Substitutions in a nanobody modelled against a cystatin domain-containing protein

The target was a eukaryotic cystatin domain-containing protein.

Target sequence: MSSVSKNQMGPVKDVDPKIAEIVSTREIKHAAIHALHEKHRENKMHKFVEDNFQEHVQAWKPLKYAEEVVAYGVNYFVKVQIAPTLCVHIRVHRQKHHDVWDFYSLHETIKHNQATCIWTIDEPLVYFNA

Starting nanobody, numbered sequentially along the chain: QVQLVESGGGLVQPGGSLRLSCAASGFTSDEILYAWFRQAPGKEREGVSWLDAITGSTTYVDSVKDRFTISRHNANNTVYLQMNMLKPEDTAIYYCAAFVLSGRVRIGRDSYYWGQGTQVTVSS

Predicted complex (target, then binder):
């Protein structure tokens, strides 16, 4: 049984202070950047991503977010700037009954016929399920 | 088995220095965020410094910035905290900690691995 066309992501908004704080924790930020490195290393295209780690950390700026309320908590989809023209889109989850947050994934796209988790700053934040 | 074993604590006069060591073993991933935390009497445990084991990136809380330096020696997998210009308010149990950056990444529960702690006392 599949629901092929529907998602329950709410409207995209400017990021609020709590979401910005959570996705900017050292744990989440470093985990996301390492996930970016792993994806690009698997595709053999991104030695330069390792050289850019410090740039990504310095430029890390949450911009937009949306939420999806589910039975077990809330999924947050967050657009985060990592360079002057580049972003990643991350998914984190807050558990329903605890102030416990999980980093789930980066949103993958296709650029130059290869999978990447790097988006441009002009590309919109959209739903993803990964 | 993951183990973190601290050493190097002790009694030191204000303005003095200490170097803490943390021998780390048993991790199956190189993607580790190493950290030092401290807990002063009657206070909650607080992070002090972090080191990303892959990139070498370091960060510090403002109260110890420019006085403390976190570093790692890869050959023996030992993490250090060099503490200079020590003040009485630095008195605490210092814990070596590690956060695995791959797999399930969770905050808000005890997701760090912890050492047993080493006492640092700054007193005249």
């Amino acid at each position: 049984m599949s629901s092929v066309s529907k998602n329950q992501m709410g409207p995209v908004k400017d990021v609020d202070p709590k979401i910005a704080e959570i996705v900017s924790t050292r744990e989440i930020k470093h985990a996301a950047i390492h996930a970016l490195h792993e994806k690009h290393r698997e595709n053999k295209m991104h030695k330069f991503v390792e050289d850019n780690f410090q740039e990504h950390v310095q430029a890390w700026k949450p911009l937009k977010y949306a939420e999806e309320v589910v039975a077990y908590g809330v999924n947050y989809f967050v657009k985060v700037q990592i360079a002057p023209t580049l972003c990643v889109h991350i998914r984190v989850h807050r558990q329903k009954h605890h102030d416990v947050w999980d980093f789930y994934s980066l949103h993958e796209t296709i650029k130059h016929n290869q999978a990447t988790c790097i988006w441009t700053i002009d590309e919109p934040l959209v739903y993803f399920n990964a | 088995q993951v183990q973190l074993v601290e050493s190097g604590g002790g009694l030191v006069q204000p303005g003095g220095s200490l170097r803490l060591s943390c021998a780390a073993s048993g991790f199956t991933s190189d993607e580790i965020l190493y950290a030092w935390f401290r807990q002063a009497p009657g206070k909650e445990r607080e992070g002090v410094s972090w080191l990303d084991a892959i990139t070498g990136s370091t960060t510090y809380v403002d109260s110890v910035k420019d006085r403390f330096t976190i570093s790692r020696h890869n050959a023996n997998n030992t993490v250090y905290l060099q503490m200079n210009m020590l003040k009485p308010e630095d008195t605490a149990i210092y814990y070596c900690a590690a956060f695995v950056l791959s797999g399930r990444v969770r905050i808000g529960r005890d997701s760090y691995y912890w050492g047993q702690g080493t006492q640092v006392t700054v007193s005249s």

All structures and effects of sequence changes were inferred by computational prediction, and none was measured.

In step 1, the prediction was that with E31K/D110S the binder may well bind more avidly. E31, in CDR1, had rested against target H34, close to the like charge of target E38. K31 formed a salt bridge with E38, while CDR3 position 110 had no lasting target contact before or after. Turning repulsion into attraction plausibly helped, although the substitutions were not separated. The variant became the running best.

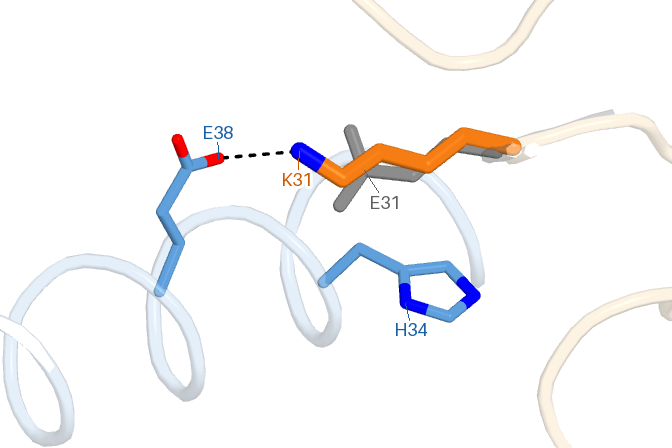
E31K beside target H34 and E38, with the old side chain gray, the new one orange and target residues blue. Dashes in these pictures mark polar contacts in a single prediction; the description keeps to bonds found in a majority of the models.

In step 2, W50E/V105L was predicted to perform on par with the running best. In CDR2, E50 replaced the tryptophan's packing against target R26 with a salt bridge. The pose shifted, moving the backbone hydrogen bond of CDR3 position 105 from target F103 to W101 and placing L105 against target I22, T25, E27 and I28. Binder D52 lost its hydrogen bond to target H30. Gains and losses may have cancelled, and the pair was not kept.

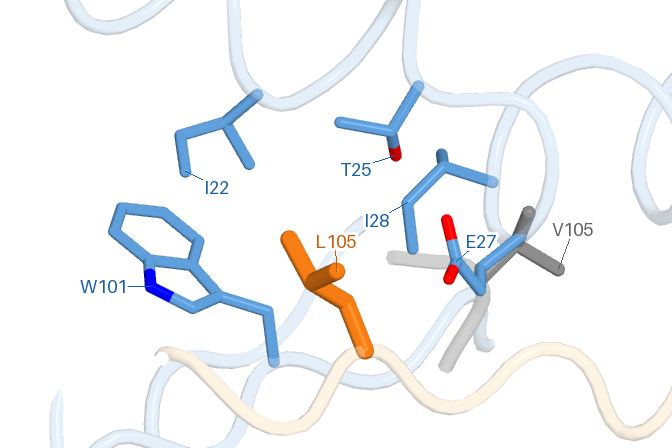
V105L with target I22, T25, E27, I28 and W101, the old binder laid onto the new pose.

In step 3, the model indicated that D52I likely diminished binding by a large margin. D52, in CDR2, had lain against target H30 and H34 and hydrogen-bonded to both. Isoleucine cannot make those bonds, but the variant could not be placed reliably, so the cause remained uncertain. It was discarded.

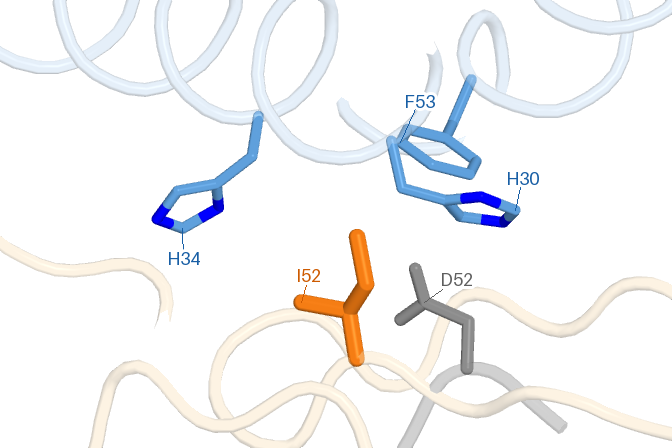
D52I with target H30, H34 and F53.

In step 4, the predicted affinity of D52L/I54S declined sharply. The pair removed both the aspartate's hydrogen bonds and the nonpolar side chain that CDR2 position 54 had laid against target H34. No dependable complex emerged to show which change mattered, and the running best stood.

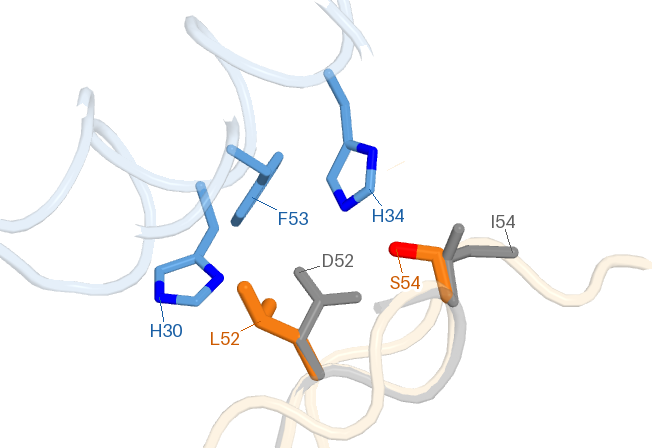
D52L/I54S laid onto the earlier design's pose, with target H30, H34 and F53.

In step 5, modelled binding after T59D/R109L was stronger. In CDR2, the hydrogen bond from T59 to target R26 became a salt bridge from D59, while neither residue at CDR3 position 109 engaged the target consistently. A carboxylate complements arginine, but this comparison could not assign the gain to either substitution. Both were carried forward.

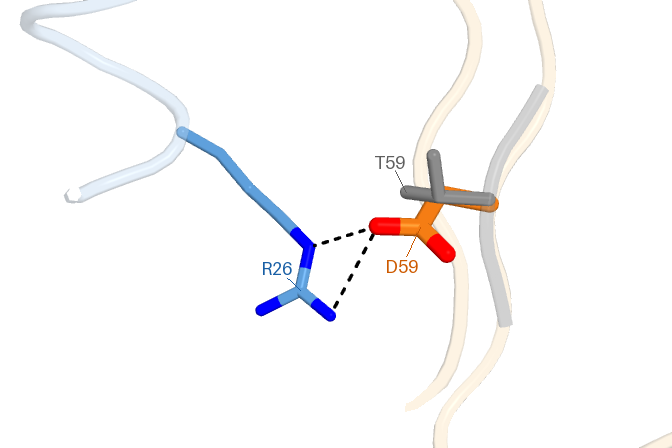
T59D with target R26.

In step 6, the model suggested that with D52S/D59T the binder may well bind far less avidly. The changes removed the carboxylates facing target H30 and H34 at one site and R26 at the other. Serine may have been too small to reach or cover the histidines, but no reliable pose was available to confirm this. The pair was dropped.

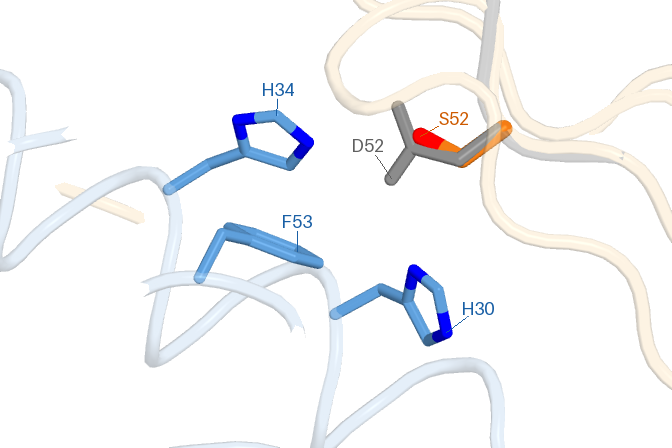
D52S laid onto the earlier design's pose, with target H30, H34 and F53.

In step 7, I54L performed on par with the running best in the prediction. Leucine lay against target H34 as isoleucine had, suggesting that this contact tolerated either branching pattern. I54 was retained.

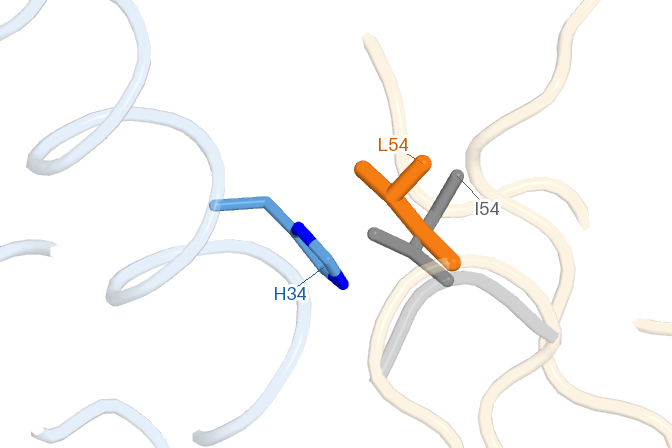
I54L with target H34.

In step 8, according to the model, W50D/L101M likely diminished binding. D50 stayed against target R26 and added a salt bridge. In CDR3, M101 kept the leucine's contacts with target H30 and A31 and also reached H34. These additions did not explain the decline, though losing the broad tryptophan surface may have contributed. Neither substitution was kept.

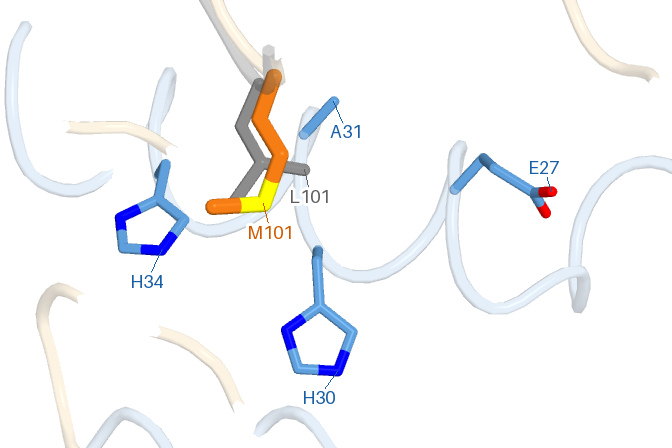
L101M with target E27, H30, A31 and H34.

In step 9, the computed affinity of S57I/D59P declined. In CDR2, I57 exchanged the serine's hydrogen bond to target Q54 for packing against H30, F53 and Q54. P59 still touched target R26 but could not form a salt bridge. Lost polar contacts or proline's constraint on the backbone may have been responsible, and the pair was set aside.

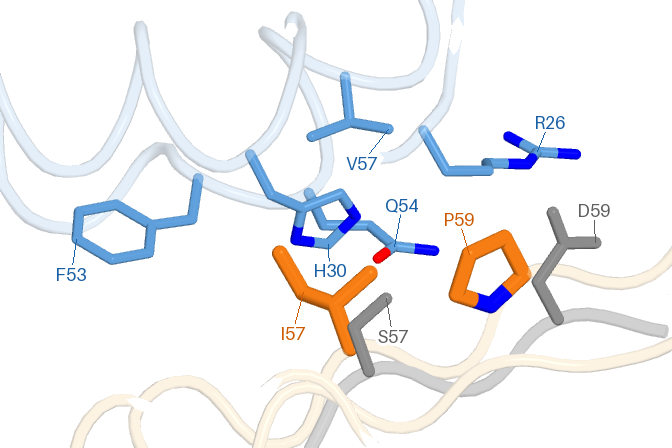
S57I/D59P with target R26, H30, F53, Q54 and V57.

In step 10, predicted binding after L33F/Y112F was about the same. In CDR1, F33 added target E27 to the leucine's contacts with R26 and H30. In CDR3, F112 remained against E27 without the tyrosine's hydrogen bond. That bond was either dispensable or offset by the extra packing. The running best was unchanged.

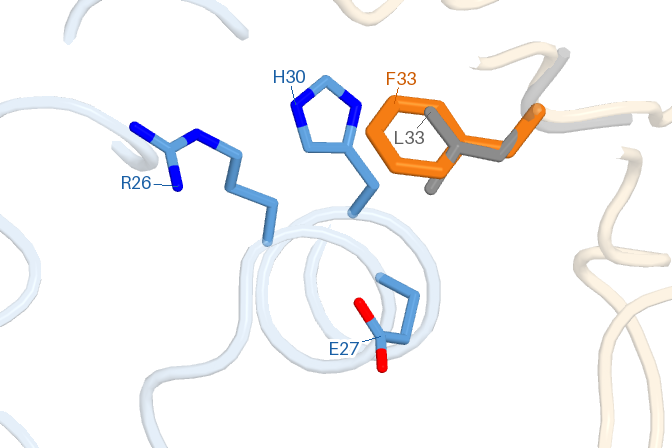
L33F with target R26, E27 and H30.

In step 11, the prediction was that with I107F the binder may well bind less avidly. I107, in CDR3, had nestled against target I28 and W101, with a backbone hydrogen bond to the latter. F107 kept these interactions and also reached target I22 and D102. The contacts gave no clear cause, although a rigid ring may have fitted this largely nonpolar site less well. I107 was retained.

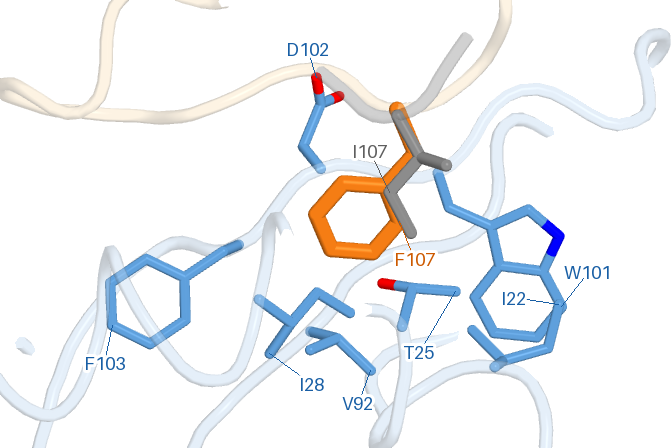
I107F with target I22, T25, I28, V92, W101, D102 and F103.

In step 12, W50V/R104K was predicted to perform worse than the running best. V50 still met target R26, with a much smaller side chain. In CDR3, K104 preserved the arginine's charge and contact with target Y104, and added D102. Poorer coverage of R26 was a possible cause, but was not isolated. The pair was rejected.

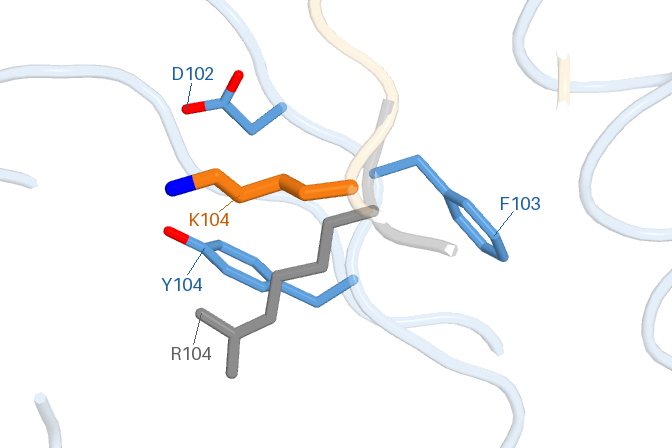
R104K with target D102, F103 and Y104.

In step 13, the model indicated that L33F/V105T likely diminished binding. F33 touched target R26 and H30, as leucine had. T105 kept the backbone hydrogen bond to target F103 but lost the valine's packing against A31 and F103. Because L33F had been tolerated in step 10, the polar threonine in a nonpolar site was the likelier cause. Neither change was adopted.

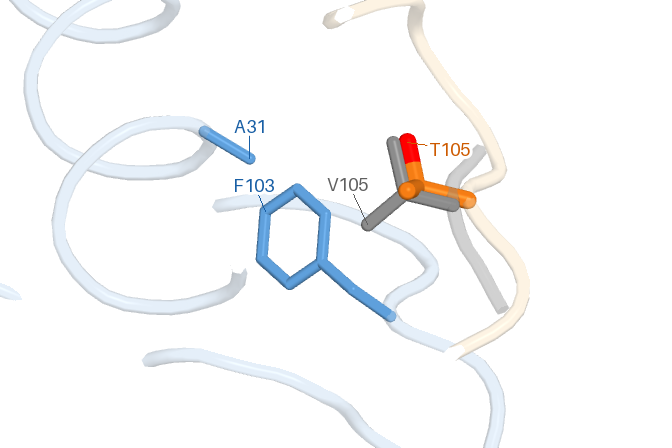
V105T with target A31 and F103.

In step 14, the predicted affinity of S57H/R104G held steady. H57 preserved the hydrogen bond to target Q54 and added contact with H30 and F53. G104 gave up the contact with target Y104 and only grazed F103. The arginine was apparently expendable, unless the histidine compensated for it. The running best stood.

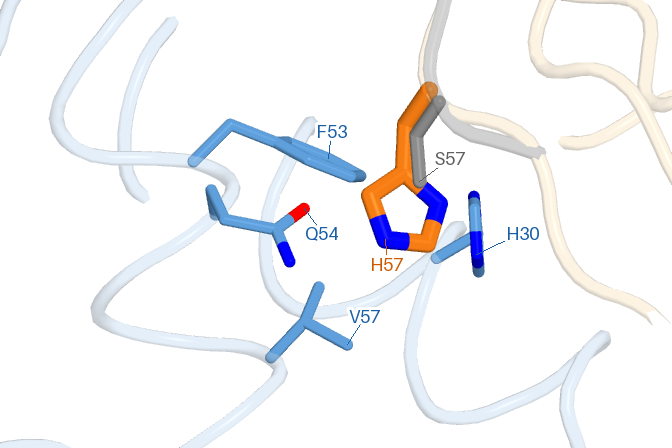
S57H with target H30, F53, Q54 and V57.

In step 15, computed binding after D52I/Y112D was weaker. I52 lay against target F53 instead of the two histidines, and binder I54 and T55 lost their contacts with target H34 and F53, respectively. D112 no longer engaged target E27, whose charge it would tend to repel. Either substitution could have been costly, and both were discarded.

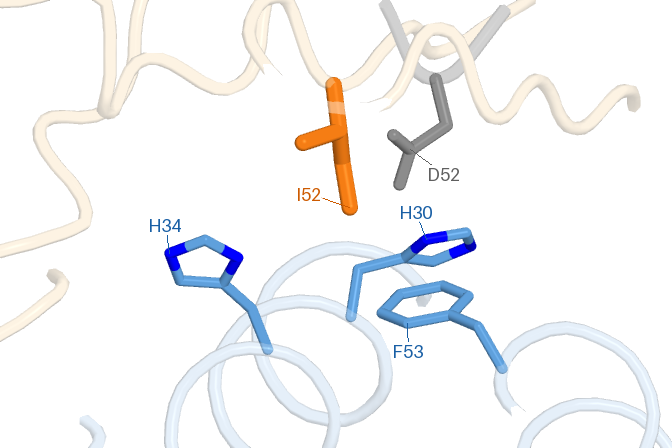
D52I with target H30, H34 and F53.

In step 16, the model suggested that with D59T the binder may well bind just as before. The salt bridge to target R26 reverted to a hydrogen bond. This cast doubt on the salt bridge as the source of the gain in step 5, and pointed to D52S as the main liability in step 6. D59 was retained.

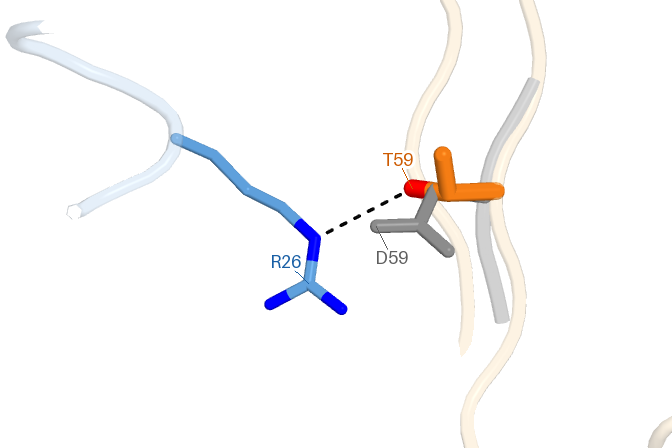
D59T with target R26.

In step 17, D52L was predicted to perform far better than the running best. Leucine gave up the hydrogen bonds to target H30 and H34 and settled against I33 and H34, while binder I54 and T55 gained contact with target H37. Nonpolar packing along this helix apparently outweighed the lost bonds. Isoleucine, which branches nearer the backbone, had not achieved this, suggesting that shape mattered. The decline in step 4 may therefore have reflected I54S or the absence of T59D/R109L at that stage. D52L was kept.

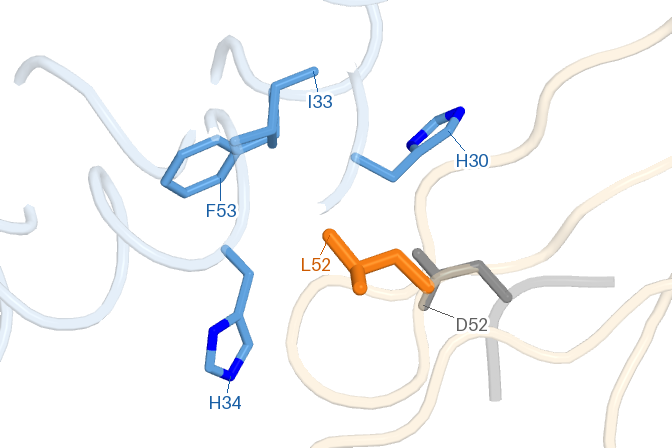
D52L with target H30, I33, H34 and F53.

The best design overall carried E31K/D52L/T59D/R109L/D110S. It had a confidently modelled interface and was predicted to bind far better than the starting nanobody.

Final sequence: QVQLVESGGGLVQPGGSLRLSCAASGFTSDKILYAWFRQAPGKEREGVSWLLAITGSTDYVDSVKDRFTISRHNANNTVYLQMNMLKPEDTAIYYCAAFVLSGRVRIGLSSYYWGQGTQVTVSS

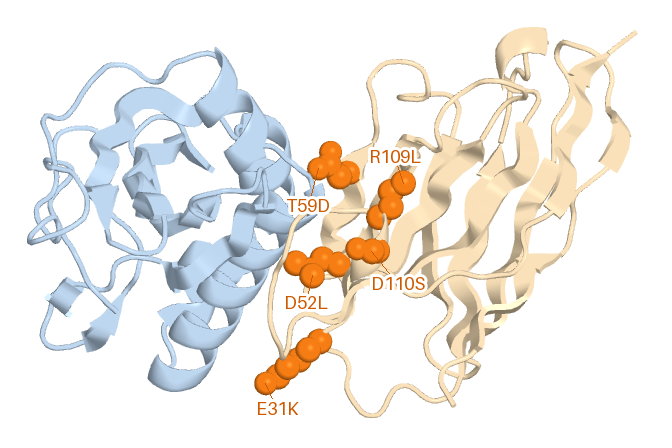
The final complex, with the target pale blue, the binder pale orange and side chains that differ from the start as orange spheres.

For this target, the predictions favored nonpolar coverage of the helix bearing I33, H34 and H37. Binder position 52 did best as leucine, supported by an aliphatic residue at 54. In CDR3, they favored aliphatic side chains at 105 and 107, with V105 against target A31 and F103 and I107 against I22, T25, I28 and W101, both hydrogen-bonding through the backbone to the target strand. Binder R106 paired with target D102 and L101 covered target A31 and H34, although neither was tested alone.

Around target R26, the predictions supported keeping binder W50 and either aspartate or threonine at 59, where D59 finally formed salt bridges with target R26 and K29. They also supported an aromatic residue at 112 against target E27, and lysine at 31, although its salt bridge to target E38 was absent from the final model. They disfavored isoleucine at 52 and phenylalanine at 107 and, on less direct evidence, serine at 52 or 54, threonine at 105, proline at 59, aspartate at 112, and valine or aspartate at 50.